# Mutating a nanobody against an Acinetobacter DUF4102 protein

The target is a DUF4102 domain-containing protein from Acinetobacter.

Target sequence: MPKVIISLSDSKIKSVISTHKKSLDRNIKLSDGGSLYLLLDKKDGVYWRFDYVRPITKKRATIAIGVYPAYSLAKARSKRNEFREQLTQNLDPQF

Starting nanobody (both chains are numbered sequentially): QVQLVESGGGLVQAGGSLRLSCAASGRTDSVNIMGWFRQAPGKEREFVAAISYNSVFIYYADSVKGRFTISRDNAKNTVYLQMNSLKPEDTAVYYCAAGEFAYLSSLGTDEFDYWGQGTQVTVSS

In silico complex, binder last:
């Protein structure tokens, strides 16, 4: 069974952003659990995303939450919790 | 699609060392973490170690910390597991695994999308 890993922190995020800026050679994803992740793209963009399966159509979907750091880690986590609650109720967060 | 090929397994006496290698090929630009799991007969596959593409994040199971070292060569898309101070309880099939996230929220098999065929490591007492 998996062990819970220490969640993301701003210091870890900034460290990866700094390393990523040196090359920008690929998309980098940093998981915060519960389908929430940060996408560091090849154009130096840093975006909060949420990946899920739509409850009715069963198709995969992605929600663009906001841009880091203006959209904070805490706000992104709050949005993830809101989306996950909707999904447990068989509601599509993008409906 | 990503293919993973392990090598370096074998038979070794307790206290000895082995170095495992795992080469990735195919669409490796989506692979941001690589690592190792192991499975002894009759047991579930368990996490051993993982390292992110940029080597910023390195993970070890408590049972191997201090004895095993994971490293990678990005030019070769290859990760290595240096296993020192081997014990009979390290006997298992070792599987290379790869996933899309550079930072993991858990160390479960569900975080890894691609798997190798496995290489046997046997540690005799």
């Amino acid at each position: 069974m998996p062990k819970v890993i220490i969640s993301l922190s701003d210091s870890k995020i900034k460290s990866v952003i700094s390393t990523h800026k040196k090359s920008l050679d690929r998309n980098i994803k940093l998981s915060d659990g519960g389908s929430l992740y940060l996408l560091l793209d090849k154009k130096d963009g840093v975006y909060w995303r949420f990946d899920y399966v739509r409850p009715i159509t069963k198709k995969r979907a992605t929600i663009a939450i906001g841009v880091y750091p203006a959209y904070s880690l805490a706000k992104a986590r709050s949005k993830r919790n809101e989306f996950r609650e909707q999904l447990t109720q068989n509601l599509d967060p993008q409906f | 699609q990503v293919q993973l090929v392990e090598s370096g397994g074998g038979l070794v006496q307790a206290g000895g060392s082995l170095r495992l290698s795992c080469a990735a090929s195919g669409r490796t630009d989506s692979v941001n973490i690589m690592g190792w799991f192991r499975q002894a007969p009759g047991k579930e596959r368990e996490f051993v170690a993982a390292i992110s593409y940029n080597s910023v994040f390195i993970y070890y199971a408590d049972s191997v910390k201090g004895r095993f070292t994971i490293s990678r060569d990005n030019a070769k898309n290859t990760v290595y597991l240096q296993m020192n101070s081997l014990k009979p309880e390290d006997t298992a099939v070792y599987y290379c695994a790869a996933g899309e996230f550079a930072y993991l929220s858990s160390l479960g098999t569900d975080e890894f999308d691609y798997w190798g065929q496995g290489t046997q490591v046997t540690v005799s007492s």

All structures and binding effects here are computed, and none has been measured.

## 1. Serine in place of Leu104

The nanobody's Leu104, in CDR3, has no consistent contact with the target. Serine there is predicted to be a strongly affinity-enhancing mutation, and this mutant becomes the template, the design on which further mutations are made.

Ser104 only grazes the target's Ile5 and Ser31. Elsewhere, the nanobody's framework picks up the target's Met1, while its Tyr103 and Ser105 lose hydrogen bonds. Serine's own contacts don't explain so large a gain, which may reflect how the whole loop settles.

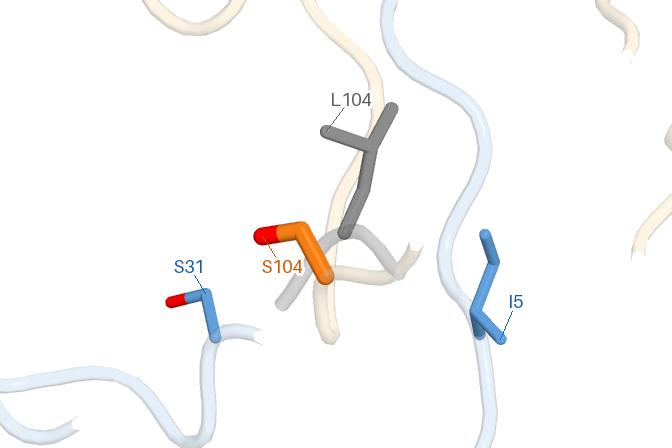
Serine in place of Leu104 near the target's Ile5 and Ser31, with the old side chain gray, the new one orange and target residues blue. Each close-up shows one of several predicted models, with close polar atoms joined by dashes; a bond that most other predictions lack is treated as absent in the text.

## 2. Leucine in place of Phe101

Phe101, also in CDR3, lies against the target's Lys29, Ser31 and Tyr37. With leucine here, the predicted outcome is a steep decline in binding, and the template stays.

The mutant cannot be placed reliably on the target. Leucine is still hydrophobic, so the broad, flat ring is probably what these strand residues need.

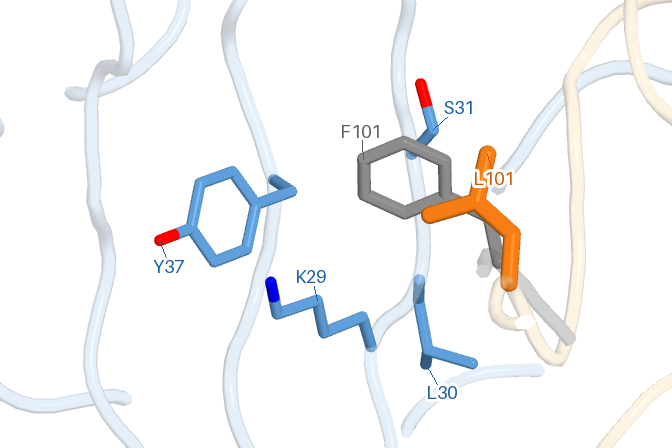
Leucine in place of Phe101, with the target's Lys29, Leu30, Ser31 and Tyr37.

## 3. Tyrosine in place of Val56, leucine in place of Ser104, threonine in place of Ser106

Val56 in CDR2 rests on the target's helix at Thr19. In CDR3, Ser104 brushes the target's Ile5 and Ser31, and Ser106 its Pro2 and Lys3. When all three mutations enter the template, predicted binding declines, so they are set aside.

Tyr56 spreads over the target's Val16, Thr19 and Ile28, while Leu104 and Thr106 make only glancing contacts. The framework loses its backbone bonds to the target's Met1. Undoing the earlier serine gain could be responsible, but this mutant cannot separate the three effects.

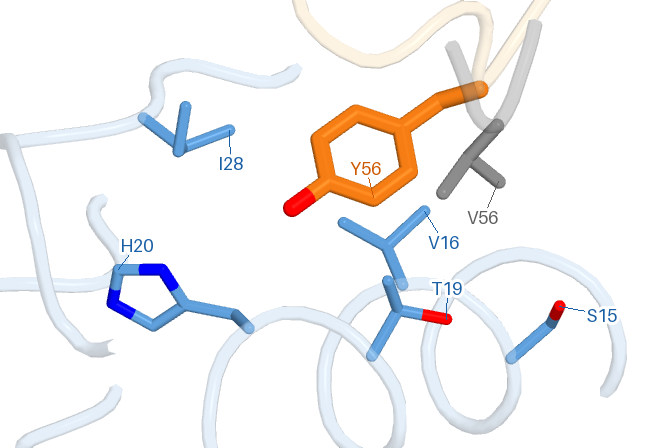
Tyrosine in place of Val56, with the target's Val16, Thr19, His20 and Ile28.

## 4. Glutamine in place of Thr28, isoleucine in place of Val56, glutamate in place of Tyr59

Thr28 in CDR1 makes a backbone hydrogen bond to the target's Arg26. In CDR2, Val56 touches the target's Thr19 and Tyr59 its Ile5. The sequence with these mutations is predicted to bind more loosely and is dropped.

Gln28 keeps the backbone bond, Ile56 adds the target's Val16, and Glu59 still meets Ile5. The nanobody's Phe57, however, trades Val16 for Ile5. A charge against hydrophobic Ile5 may be costly, though no single mutation can be blamed.

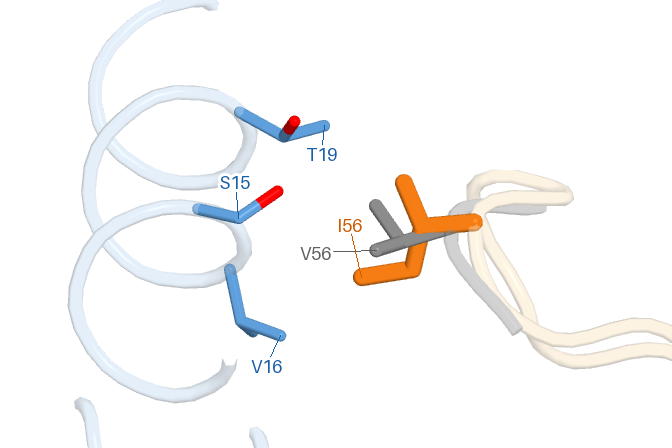
Isoleucine in place of Val56, with the target's Ser15, Val16 and Thr19.

## 5. Threonine in place of Ile33, phenylalanine in place of Asn54, arginine in place of Ser55

Of these nanobody residues, only Asn54 in CDR2 is in regular contact with the target, at Thr19. One would expect this mutant to bind more weakly than the template, which is kept.

Phe54 covers the target's Val16, Thr19, His20 and Ile28, while Thr33 and Arg55 stay unengaged. The nanobody's Asn32 loses its hold on the target's Asn27 and Ile28. Either the new ring or the mutation next to Asn32 might disturb CDR1.

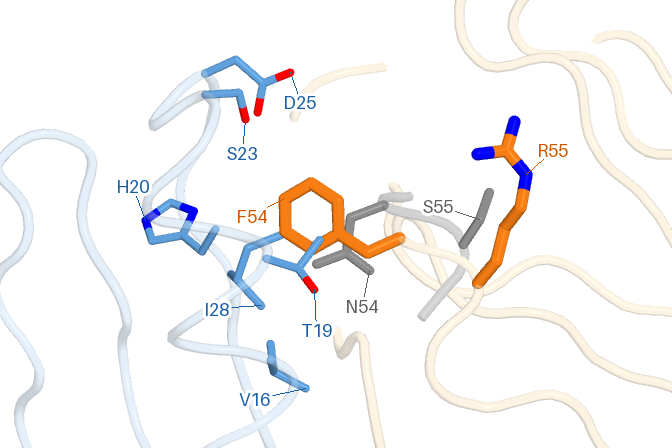
Phenylalanine in place of Asn54 and arginine in place of Ser55, with the target's Val16, Thr19, His20 and Ile28.

## 6. Threonine in place of Ser106

Ser106 in CDR3 skims the target's Pro2 and Lys3. Threonine is predicted to be affinity-neutral, and the template keeps serine.

Thr106 sits just as lightly against the target's Lys3 and Val4. An extra methyl group apparently matters little at so loose a contact.

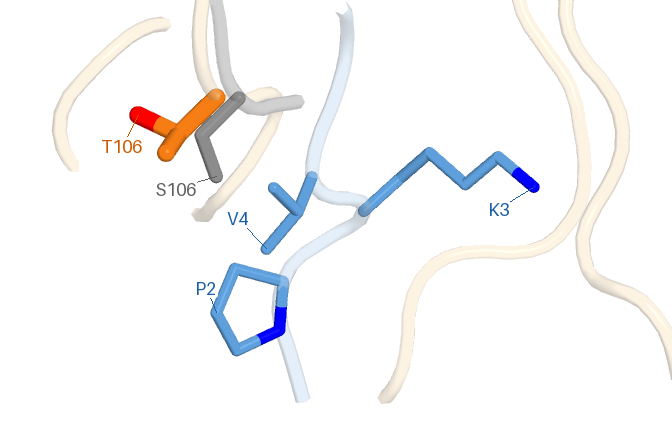
Threonine in place of Ser106, with the target's Pro2, Lys3 and Val4.

## 7. Glutamate in place of Leu107

Leu107 in CDR3 pairs its backbone with the target's Lys3 and leans on Ile5. With glutamate, the predicted outcome is a sharp decline, so leucine stays.

Glu107 loses both interactions and just reaches the target's Val4, and the framework lets go of Met1. The target's N-terminal stretch is rich in valine and isoleucine, and a carboxylate is probably a poor partner for it.

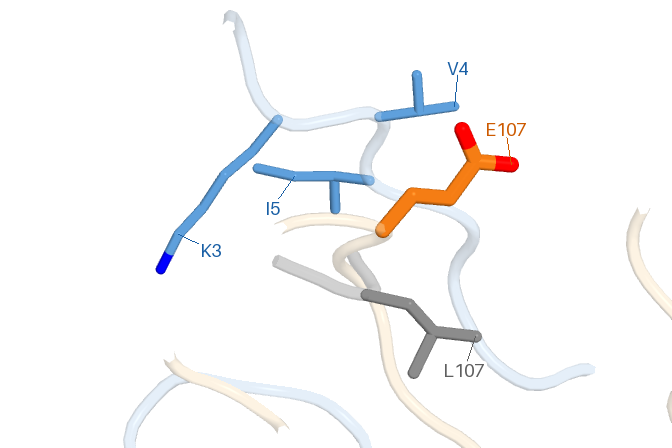
Glutamate in place of Leu107, with the target's Lys3, Val4 and Ile5.

## 8. Arginine in place of Tyr59

Tyr59 in CDR2 lies against the target's Ile5. When arginine alone is introduced into the template, predicted binding falls steeply, and the mutant is dropped.

Arg59 meets the target's Ile6 and comes close to Lys12, another positive charge. The framework's contacts with the target's N-terminus also rearrange. In this setting, charge repulsion and the lost ring contact are plausible costs.

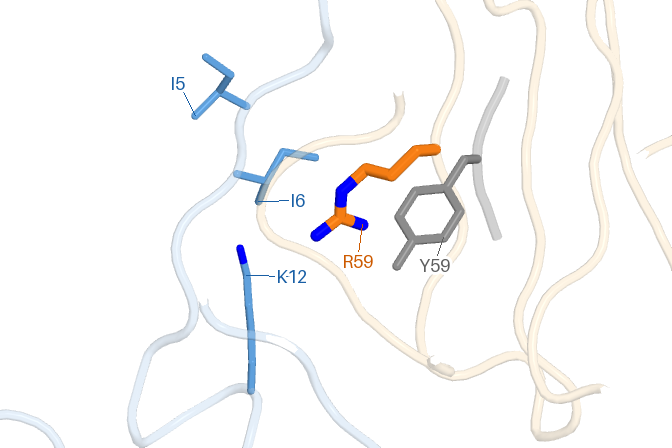
Arginine in place of Tyr59, with the target's Ile5, Ile6 and Lys12.

## 9. Tyrosine in place of Ser106

The template's Ser106 makes only light contact with the target's Pro2 and Lys3. The sequence carrying tyrosine is predicted to bind more loosely and is not kept.

Tyr106 presses against the target's Pro2 and Val4, so added contact brings no benefit here. Given that threonine is tolerated, the position may simply prefer a small side chain.

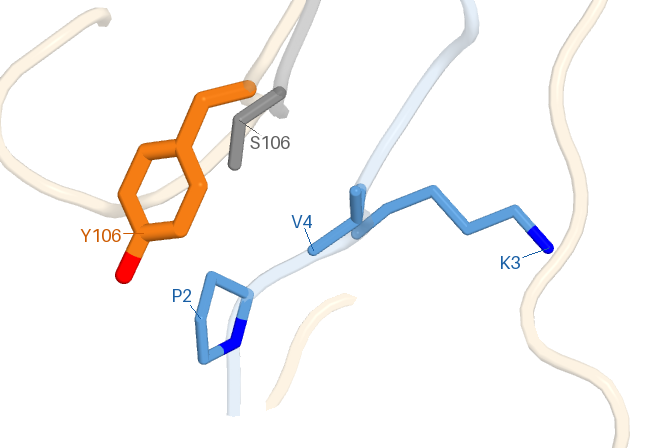
Tyrosine in place of Ser106, with the target's Pro2, Lys3 and Val4.

## 10. Isoleucine in place of Asn54

Asn54 in CDR2 touches the target's Thr19. One would expect the isoleucine mutant to bind about as tightly as the template, which remains unchanged.

Ile54 reaches the target's Val16, Thr19, His20 and Ile28, as phenylalanine does. But the nanobody's Val56 loses Thr19 and its Asn32 loses Ile28, so the new residue seems largely to take over its neighbors' contacts.

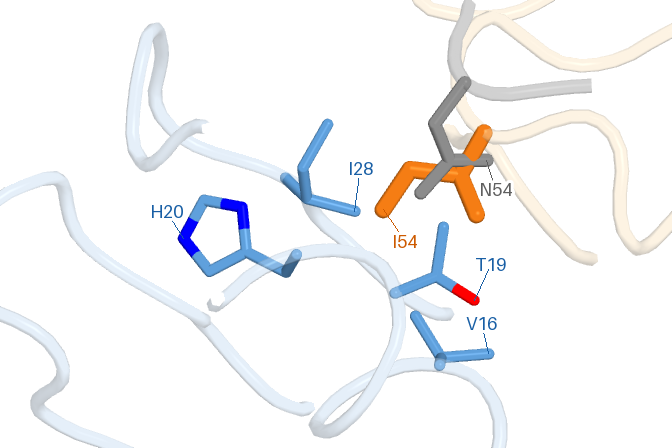
Isoleucine in place of Asn54, with the target's Val16, Thr19, His20 and Ile28.

## 11. Arginine in place of Tyr59, leucine in place of Ser104, threonine in place of Ser106

Tyr59 rests on the target's Ile5, while Ser104 and Ser106 lightly touch its Ile5 and Ser31, and its Pro2 and Lys3, respectively. Together, the mutations are predicted to enhance affinity, and all three pass into the new template.

Arg59 and Leu104 graze the target's Ile6, and Thr106 settles against Lys3. The nanobody's Val56 gains a backbone hydrogen bond to the target's Lys12, and its Phe57 meets Ile6. Arg59 no longer shows the close approach to Lys12 seen in mutant 8.

Taken singly, none of these residues looks helpful: Arg59 is harmful, Thr106 is neutral, and Leu104 undoes the first gain. The combination probably seats the target's N-terminal stretch differently, so no one mutation earns the credit.

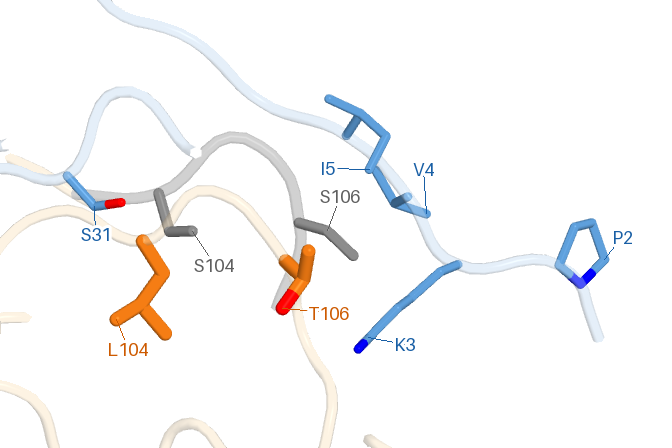
Threonine in place of Ser106 and leucine in place of Ser104, with the target's Pro2, Lys3, Val4, Ile5 and Ser31.

## 12. Glutamine in place of Asp110

Asp110 in CDR3 forms a salt bridge with the target's Lys3. With glutamine, the predicted outcome is essentially no change, and the template keeps aspartate.

Gln110 has no lasting contact with the target. The salt bridge seems to be worth little, as is common when water competes for both charges.

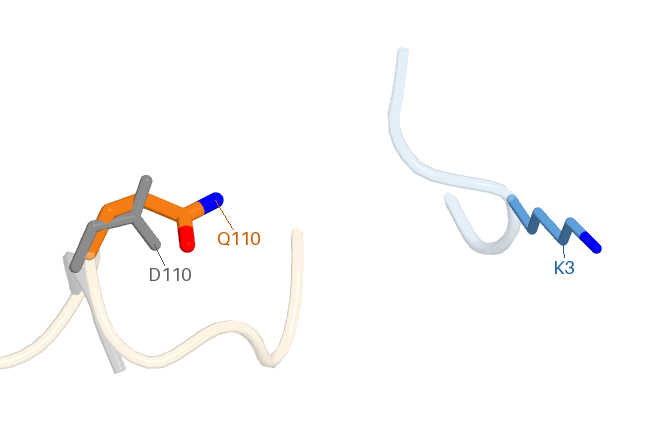
Glutamine in place of Asp110, with the target's Lys3.

## 13. Asparagine in place of Tyr53

Tyr53 in CDR2 hydrogen-bonds to the target's Asp25 and lies against Asp25 and Arg26. When asparagine is introduced, predicted binding declines sharply, so tyrosine stays.

The nanobody moves to a different position, with Asn53 only brushing the target's Pro2, and CDR1 loses hydrogen bonds to the target's Arg26 and Asn27. Asparagine probably lacks the reach and ring surface to anchor this loop of the target.

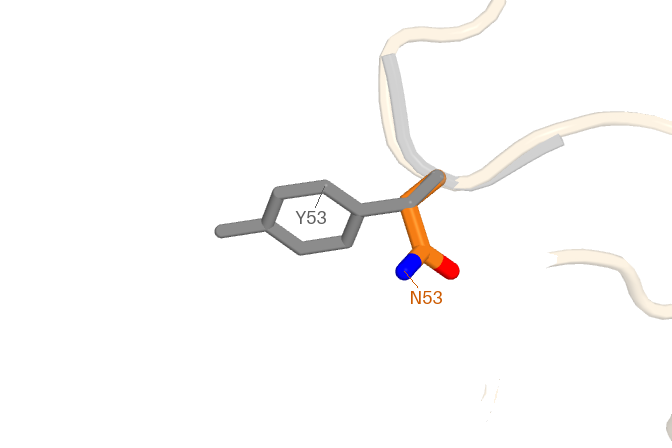
Asparagine in place of Tyr53, with the old nanobody laid onto the new pose and no target residue near enough to draw.

## 14. Tyrosine in place of Val56

Val56 now bonds through its backbone to the target's Lys12 and touches Val16. The sequence with tyrosine is predicted to bind more tightly and becomes the template.

Tyr56 keeps those contacts and extends to the target's Thr19 and Ile28, while the nanobody's Asn32 gains a hydrogen bond to the target's Arg26. The ring likely helps by spanning helix and strand. It reaches the same patch in mutant 3, so that decline probably arises from the accompanying residues.

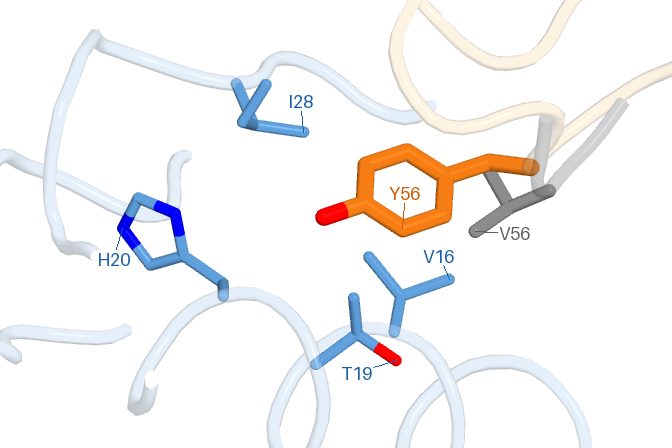
Tyrosine in place of Val56, with the target's Val16, Thr19, His20 and Ile28.

## 15. Valine in place of Ser105

Ser105 in CDR3 pairs its backbone with the target's Ile6 and hydrogen-bonds to Ser31. One would expect the valine mutant to bind far more weakly, and it is dropped.

Val105 loses those bonds and rests against the target's Asp32. The nanobody's Glu100, Phe101 and Leu107 lose packing too. A small side chain with a hydroxyl seems to keep the whole loop seated, which branched, nonpolar valine cannot do.

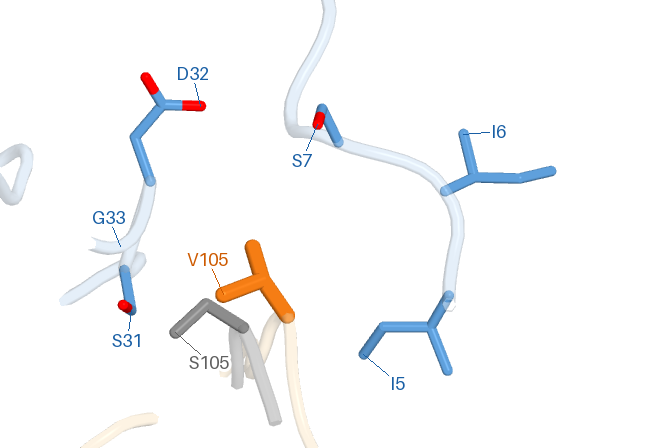
Valine in place of Ser105, with the target's Ile6, Ser31 and Asp32.

## 16. Valine in place of Tyr56, tyrosine in place of Phe101, serine in place of Thr106

Tyr56 covers the target's Val16, Thr19 and Ile28. Phe101 lies across its Lys29, Leu30, Ser31 and Tyr37, and Thr106 meets its Lys3. This combination is predicted to be strongly affinity-reducing, and the template stands.

Val56 gives up the target's Ile28, while Tyr101 and Ser106 keep their predecessors' partners. Reversing the gain at position 56 likely accounts for part of the drop. The hydroxyl on Tyr101 may add to it, but the contacts don't settle this.

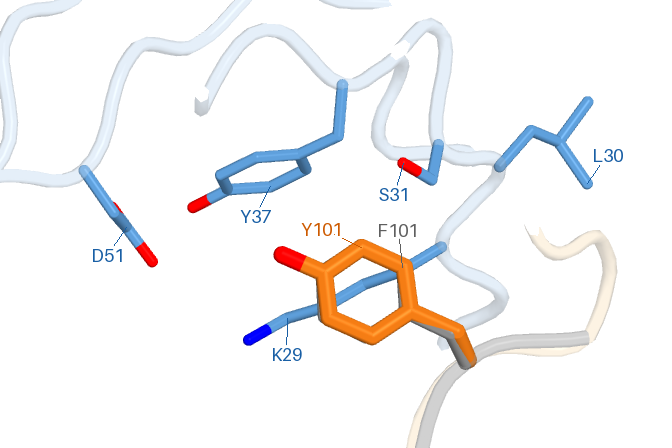
Tyrosine in place of Phe101, with the target's Lys29, Leu30, Ser31, Tyr37 and Asp51.

## 17. Glutamate in place of Asp29

Asp29 in CDR1 just reaches the target's Arg26. With glutamate, predicted binding is about the same, and aspartate is retained.

Glu29 touches Arg26 no more firmly. The longer side chain forms no salt bridge, which probably explains the lack of effect.

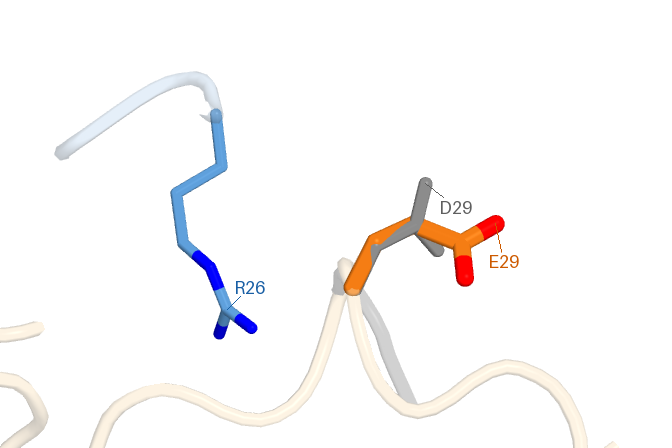
Glutamate in place of Asp29, with the target's Arg26.

## 18. Serine in place of Tyr53

Tyr53 holds the target's Asp25 by a hydrogen bond and rests against Asp25 and Arg26. When serine is introduced, predicted binding drops steeply, and the template is kept.

No dependable binding position emerges. Together with the asparagine result, this suggests that a small polar group cannot replace a ring that packs and carries its hydroxyl out to Asp25.

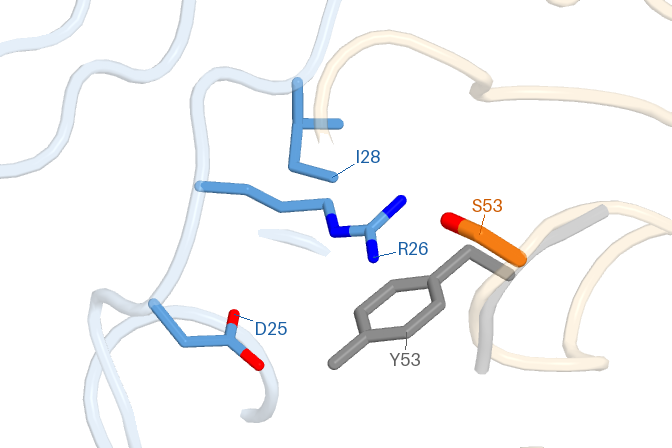
Serine in place of Tyr53, laid onto the earlier design's pose, with the target's Asp25, Arg26 and Ile28.

## What the target wants from a binder

The best design overall is mutant 14, with a confidently modelled interface and much stronger predicted binding than the start. It carries tyrosine in place of Val56, arginine in place of Tyr59 and threonine in place of Ser106, with leucine restored at 104.

Final nanobody: QVQLVESGGGLVQAGGSLRLSCAASGRTDSVNIMGWFRQAPGKEREFVAAISYNSYFIRYADSVKGRFTISRDNAKNTVYLQMNSLKPEDTAVYYCAAGEFAYLSTLGTDEFDYWGQGTQVTVSS

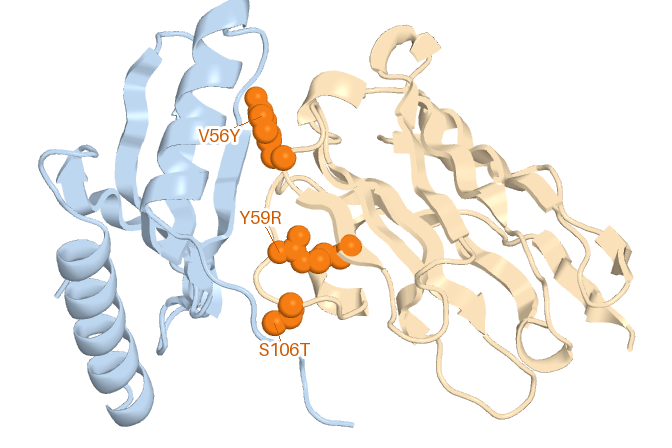
The final complex, with the target pale blue, the nanobody pale orange and side chains that differ from the start as orange spheres.

The predictions favor aromatic rings at three nanobody positions: Tyr53 on the target's Asp25 and Arg26, Tyr56 across its helix and Ile28, and Phe101 on the strand surface from Lys29 to Ser31 and at Tyr37.

In CDR3, they favor a small hydroxyl-bearing residue at 105, a small one at 106 and a hydrophobic one at 107, facing the target's N-terminal stretch. The nanobody's Ala102 and Tyr103 pair their backbones with the target's strand, its Glu100 forms a salt bridge with the target's Lys29, and its Val31 and Asn32 hold the target's Arg26. These look worth preserving, though none is mutated here.

The predictions argue against shrinking the rings at 53 and 101, or placing valine at 105, bulk at 106 or a negative charge at 107. Conservative swaps at 29 and 110 matter little. Positions 59 and 104 depend on their neighbors and are best judged in combination.